# Fitting a nanobody to a helical PRD surface

A surface that mixes oily side chains with charged ones poses a chemical problem: a binder has to cover the first without stranding the second away from water. This site, on a PRD domain-containing protein from Faecalibaculum rodentium, set leucines, valines and methionines among glutamates and histidines, mostly on helices. All structures and binding changes described here were computed, not measured.

The target: MLLWLKYTKYYIFNSATDRRKYMDRFQILLESGVIGQGTWEKTETVRTMLEQQLAPGDTLEMLLIHYAMALERQRRQEEIPALEAAVISEVMQDPRYQAASQLLSRIETETQCSFPVPEQQYLLVHLVNLMPA

The starting nanobody: EVQLVESGGGVVQPGGSLRLSCAASGSTFRPFYPAWYRQAPGKQRELVALITSSGSTKSADSVKGRFTISRVNAKDTVYLQMNSLRPEDTALYYCYMLYSNRWTMGPYWGQGTLVTVSS

Computed backbone of the complex, before any changes:
Amino acid sequence: MLLWLKYTKYYIFNSATDRRKYMDRFQILLESGVIGQGTWEKTETVRTMLEQQLAPGDTLEMLLIHYAMALERQRRQEEIPALEAAVISEVMQDPRYQAASQLLSRIETETQCSFPVPEQQYLLVHLVNLMPA
Amino acid sequence: EVQLVESGGGVVQPGGSLRLSCAASGSTFRPFYPAWYRQAPGKQRELVALITSSGSTKSADSVKGRFTISRVNAKDTVYLQMNSLRPEDTALYYCYMLYSNRWTMGPYWGQGTLVTVSS
């Protein structure tokens, strides 16, 4: 697992930042077994939904990879610690929070998944920072 | 691997000033919610100050008007300017940053720098 993560990280750092390179990154994750086919398909559903409103780029790719890894953690019944209370308080006070929360709910509905609270918190950090001010 | 290194702690008399700094090494991404926490002996770690996602700053009530968190560059260094120091500010001060690497997001903590306020 750690060697595959290091390999994929190295490849991503050395790749050009266009959309084709992002697609190659997910193909490597799929071919290496880091993510399963179902996870990849759900992630592409999320990509399609978000690209209707948001431009492609590194911030969107970081969210999509985190989403894919959160799905894989859920499948393996792996838990992560909750976000620090002061940090989640700031996330919830951000003017973009309500829109980010609604978008997370849409993501869960469209991909038929339900994340535990700690995973939702980290996804909300990504979503808040992805949305325009 | 990201590592956070604090510096600037020391012994100071009441009413004095110190500036803490936190440098991140190995980082390739912008941190979210840079913050300073502190822990006095026998007490819980508590938030001192943080930078919000919009870049505004917030401080605990106990240090408002005396401590200011700031950052010079998105990746380089986070500071805590501490003025009008009081004996109750004596604690280990920890730098905190929330980083998203290319695989996951997680908290990073420094090792702590000691601030002692005594006459």

Numbering is sequential along each chain, not by an antibody scheme. Each mutant was built on and compared with the template, the best design up to that point.

## F29I/Y33L/L98I/G106R

Modeling suggested that, upon F29I/Y33L/L98I/G106R, the binder lost much of its affinity. In the template, F29 had rested on target M62, Y33 on V87, E90 and V91, and L98 on L83 and V125, while G106 grazed Y122. The mutant could not be placed reliably, and no single substitution could be blamed.

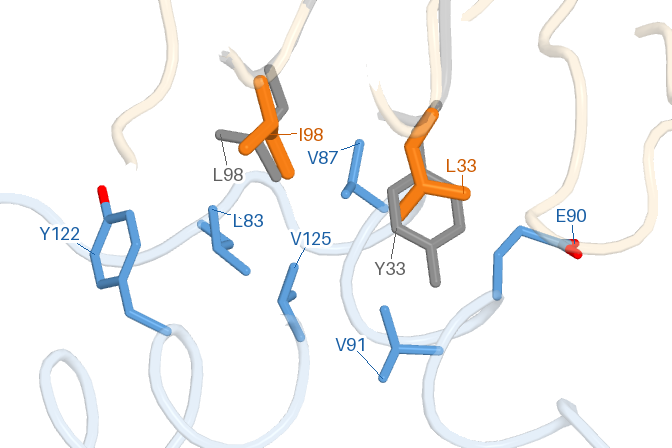
Y33L and L98I near target L83, V87, E90 and V125, with old side chains in gray, new ones in orange and target residues in blue. Here and below, any dashes link polar atoms that lie close in one sampled model; the description keeps to bonds found in a majority of the models.

## L98G

Per the model, L98G probably impaired recognition severely, and no dependable complex emerged. Glycine removed the CDR3 side chain that had covered target L83 and V125, suggesting that this nonpolar contact was central to the interface.

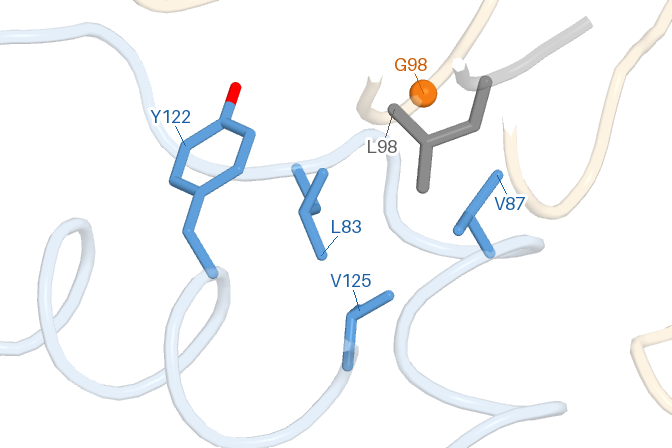
L98G beside target L83, V87, Y122 and V125.

## S53N

Predicted binding strength for S53N seemed level with the template. The CDR2 serine had hydrogen-bonded to target D94 and R96, whereas asparagine reached N129. One polar arrangement apparently served as well as the other, and serine stayed.

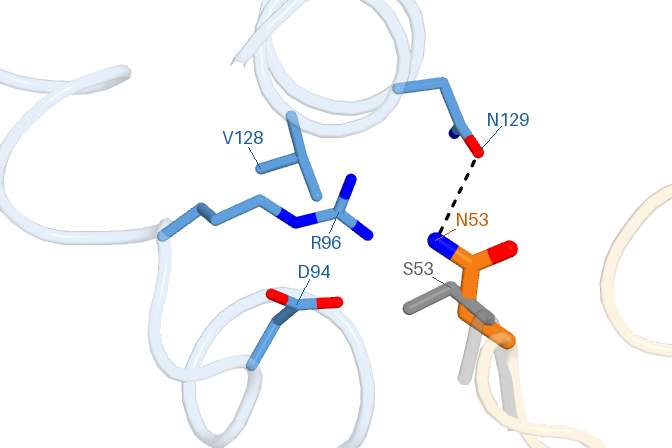
S53N with target D94, R96 and N129.

## Y96N

Upon Y96N, the binder lost predicted affinity. The CDR3 tyrosine had hydrogen-bonded to target E84 and lain against both E84 and V87. Asparagine, polar but probably too short, only brushed E84. A new contact between binder T52 and target E90 did not compensate, so tyrosine was kept.

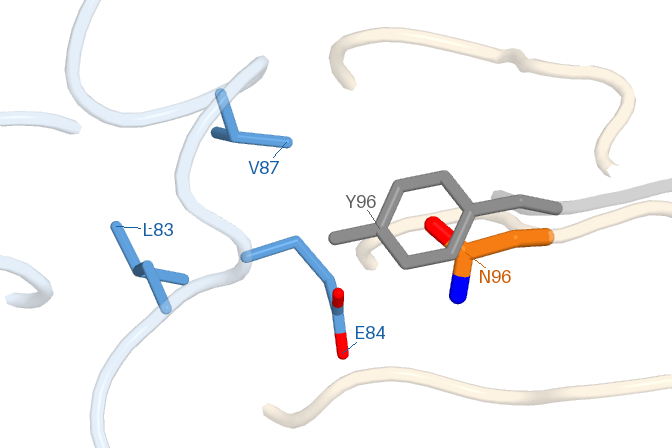
Y96N next to target L83, E84 and V87.

## L50I/Y96I/M105E/P107A

L50I/Y96I/M105E/P107A probably weakened recognition greatly, according to the model, which found no convincing placement. Binder L50 had contacted target E90, Y96 had bonded to E84, and P107 had skimmed E84 and Y122. M105 had nestled among target Y122, V125 and H126. Burying a glutamate there could have been costly, though that substitution was not tested alone.

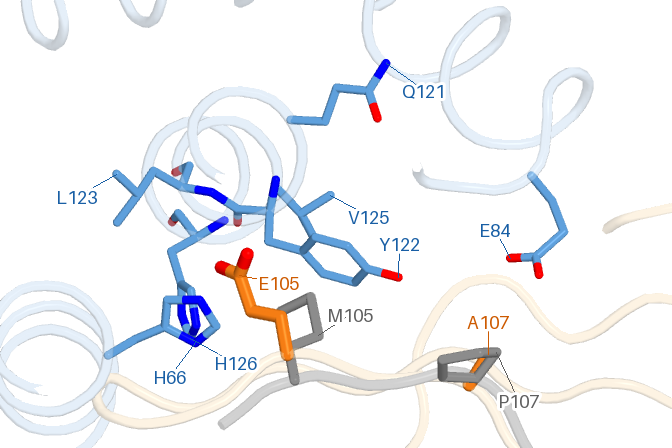
M105E and P107A, laid onto the template's pose, near target H66, E84, Y122, V125 and H126.

## Y33K/K58R/Y96F/M105I

Modeled binding for Y33K/K58R/Y96F/M105I seemed far weaker than the template's, and its orientation was uncertain. Y33K put a charge where a ring had covered target valines, and Y96F removed the hydroxyl available to E84. K58R altered a salt-bridge partner of target E90, while M105I brought branching close to the backbone. Any of these might have contributed.

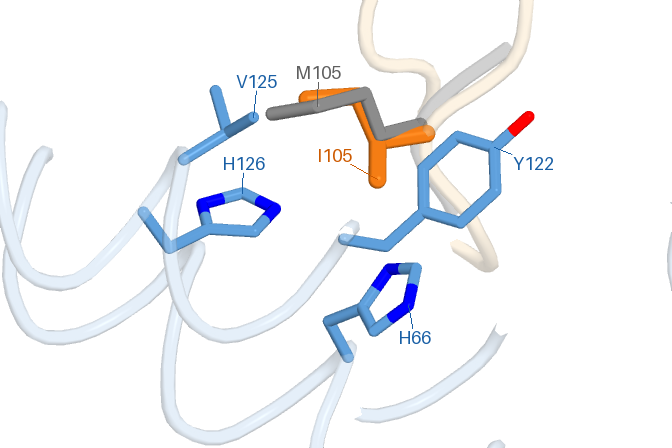
M105I among target H66, Y122, V125 and H126.

## L50K

Modeling suggested a large loss of affinity upon L50K, with no trustworthy binding geometry. Because this CDR2 leucine had rested on target E90, lysine might have looked like a natural partner. The result instead implied that the position needed nonpolar packing more than an opposite charge.

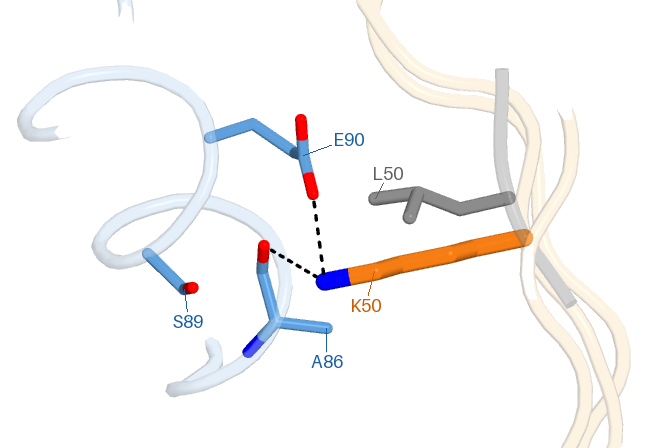
L50K near target A86, S89 and E90.

## M105L

Per the model, M105L probably enhanced recognition, and it became the template. Leucine kept methionine's backbone hydrogen bond to target H66 and its packing against Y122, V125 and H126. The less flexible side chain may have filled that space more economically. Binder R102 also no longer sat near the like-charged target R25, so the gain need not have been purely local.

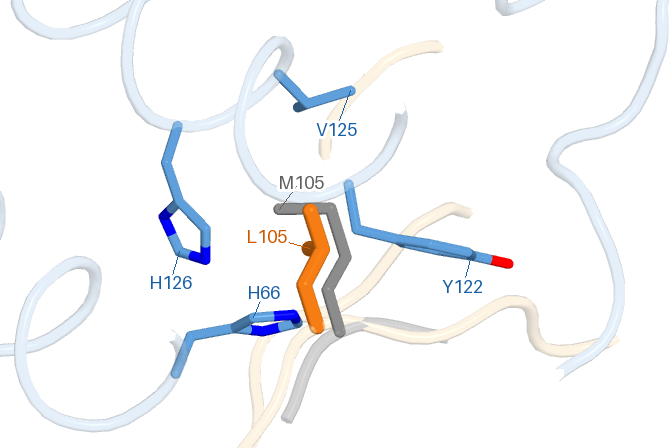
M105L against target H66, Y122, V125 and H126.

## S56R/S100N/W103F/T104G

Computed binding strength for S56R/S100N/W103F/T104G seemed higher than the template's, and the set was carried forward. Binder N100 settled on target M62, which serine had only grazed. W103 had contacted target W4, T8, L29 and I65, whereas F103 lay on M69. G104 gave up threonine's hydrogen bonds to target H66 and R73, and position 56 had no steady partner before or after. CDR3 may have found a better fit overall, but the credit could not be divided.

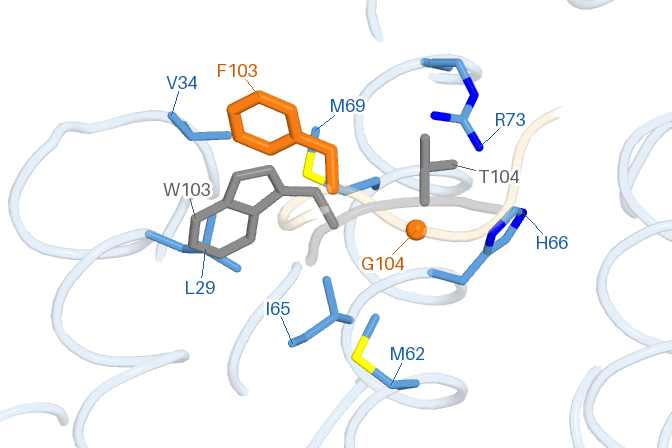
W103F and T104G near target L29, I65, H66, M69 and R73.

## Y33R/K58R/L98S/P107R

Upon Y33R/K58R/L98S/P107R, predicted affinity fell steeply and the complex became ill-defined. Arginines replaced the binder's ring over target V87 and V91, its lysine at E90 and its proline on Y122. Serine at 98 withdrew nonpolar bulk from target L83 and V125, echoing L98G, although its share of the loss was unknown.

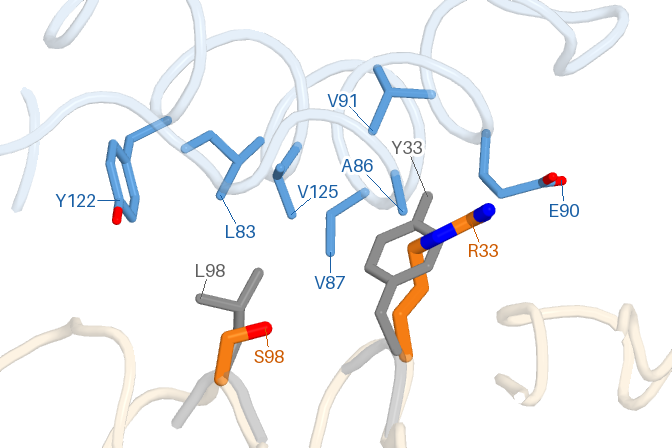
Y33R and L98S, laid onto the template's pose, near target L83, V87, E90, V91 and V125.

## F32Y/Y33S/T52S/P107L

The model indicated that F32Y/Y33S/T52S/P107L probably damaged recognition badly, leaving no credible docked structure. Binder F32 had covered target V125 and N129, T52 had touched E90, and P107 had leaned on Y122. Losing the Y33 ring from target V87 and V91 was a plausible cause, but remained confounded with the other substitutions.

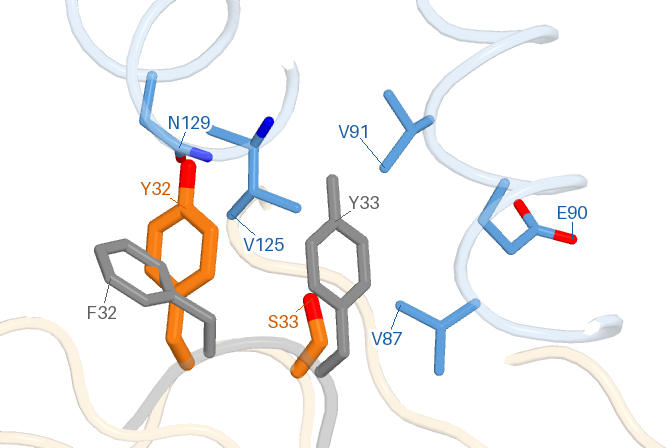
Y33S and F32Y, laid onto the template's pose, near target V87, E90, V91, V125 and N129.

## R102V

Predicted binding for R102V seemed on a par with the template, which was retained. Arginine had only skimmed target I65, and valine lightly touched W4, T8 and I65. Binder F103 gained contact with target W4, while S53 lost its hydrogen bond to R96. The charge at 102 appeared dispensable.

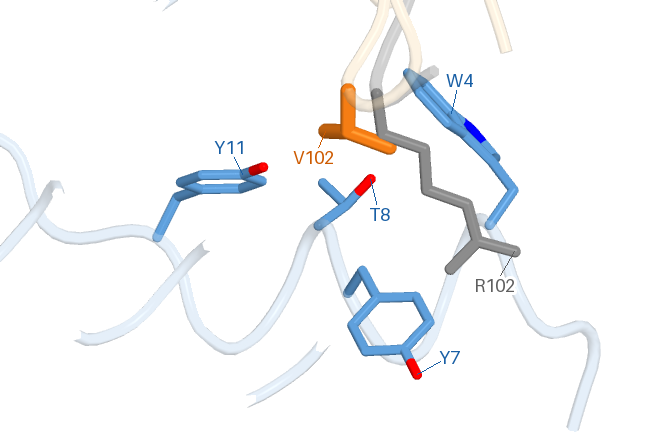
R102V near target W4, Y7, T8 and Y11.

## K58T/N100P/R102N/P107T

Modeling suggested that the binder retained its affinity upon K58T/N100P/R102N/P107T, so the template stood. T58 lost lysine's salt bridge to target E90 and hydrogen bond to Q93, but binder R56 picked up a bridge to E90. P100 loosened the contact with target M62, N102 remained marginal, and T107 hydrogen-bonded to Y122. Gains and losses may have canceled.

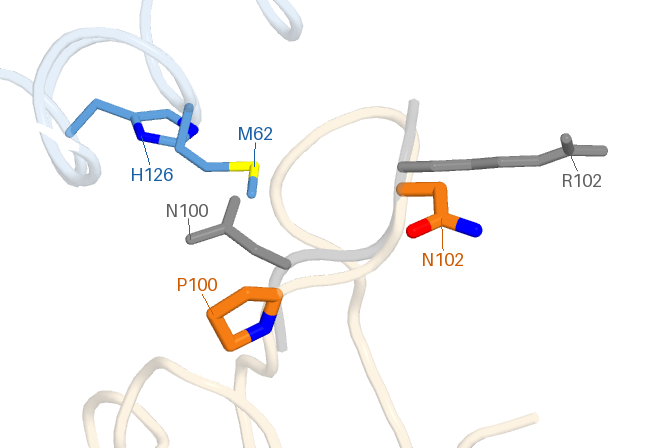
R102N and N100P with target M62 and H126.

## P34S/Y99M/R102V/P107Q

Per the model, P34S/Y99M/R102V/P107Q probably improved recognition, and it became the template. Where proline had simply leaned on target Y122, Q107 hydrogen-bonded to that tyrosine and to the backbone of A82 and E84, while packing against L83 and Y122. An amide suits such a loop, whose backbone groups are not tied up in a helix.

Binder V102 met target T8, and positions 34 and 99 still lacked steady contacts. Binder Y37 gained a hydrogen bond to target E84, while S53 and K58 lost theirs to D94, R96 and Q93. Glutamine offered the most visible explanation, but was never isolated.

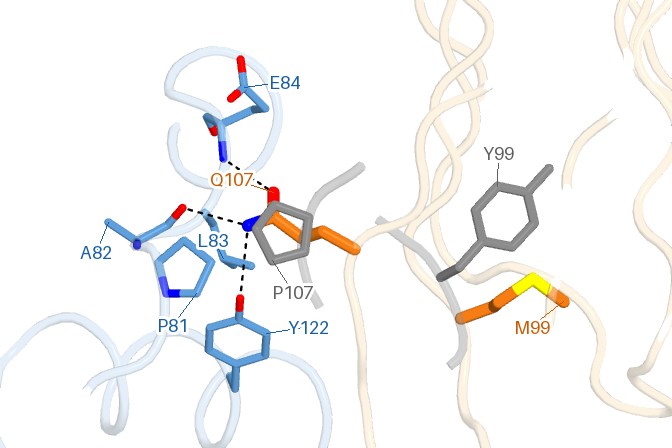
P107Q and Y99M, with target A82, L83, E84 and Y122.

## L50Y/N100F/F103T/G104I

Modeled binding for L50Y/N100F/F103T/G104I seemed much weaker than the template's, and the set was dropped. Y50 hydrogen-bonded to target E90 but lost leucine's packing on A86 and V87. F100 added target H126 to its M62 contact, T103 exchanged W4 and M69 for I12, and I104 found no steady partner. Binder L105 also lost its backbone bond to target H66, and framework Y37 and L47 lost packing on E84 and A86, suggesting a broadly disturbed fit.

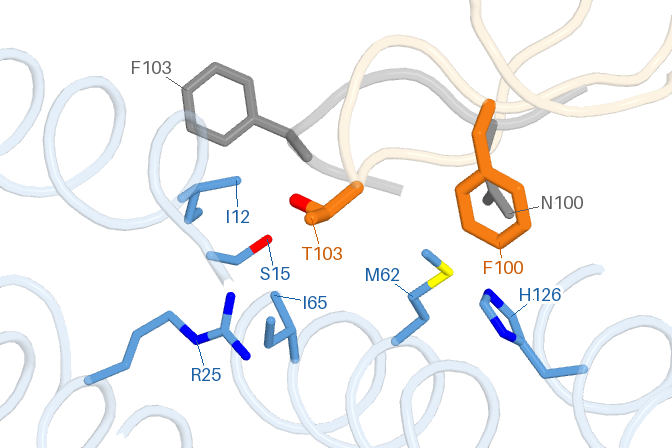
F103T and N100F, with the old binder laid onto the new pose, near target I12, M62, I65 and H126.

## What this target wants

The best design carried P34S/S56R/Y99M/S100N/R102V/W103F/T104G/M105L/P107Q. It had a confidently modeled interface and was predicted to bind far better than the start.

Its sequence: EVQLVESGGGVVQPGGSLRLSCAASGSTFRPFYSAWYRQAPGKQRELVALITSSGRTKSADSVKGRFTISRVNAKDTVYLQMNSLRPEDTALYYCYMLMNNVFGLGQYWGQGTLVTVSS

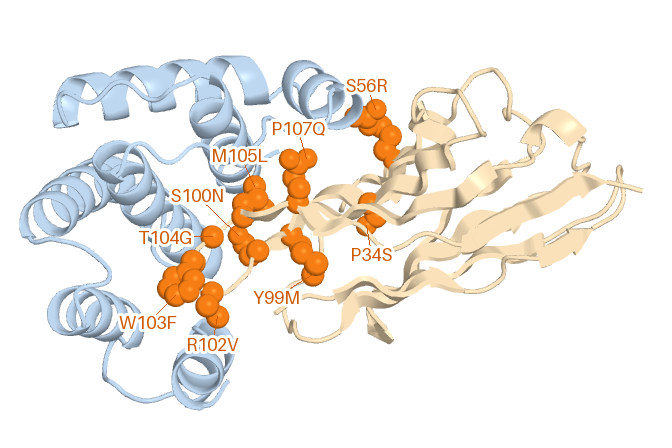
The final complex, with the target in pale blue, the binder in pale orange and side chains that differ from the start as orange spheres.

The predictions favored a nonpolar core: binder L98 on target L83 and V125, L105 among Y122, V125 and H126, and L50 over A86, V87 and E90. Tyrosine at 96, spanning target E84 and V87, was preferred to a short amide. With less direct evidence, they favored binder rings at 32 over V125, at 33 over V87 and V91, and at 103 against W4 and M69.

Around that core, the best model placed binder Q107 at the target's A82–E84 loop, Y37 at E84, and positively charged R56 and K58 at E90. Binder positions 53 and 102 tolerated the substitutions tried. The predictions argued against stripping the side chain from 98, shrinking 96 or putting lysine at 50, and every mutant that replaced Y33 fared poorly, though always alongside other substitutions.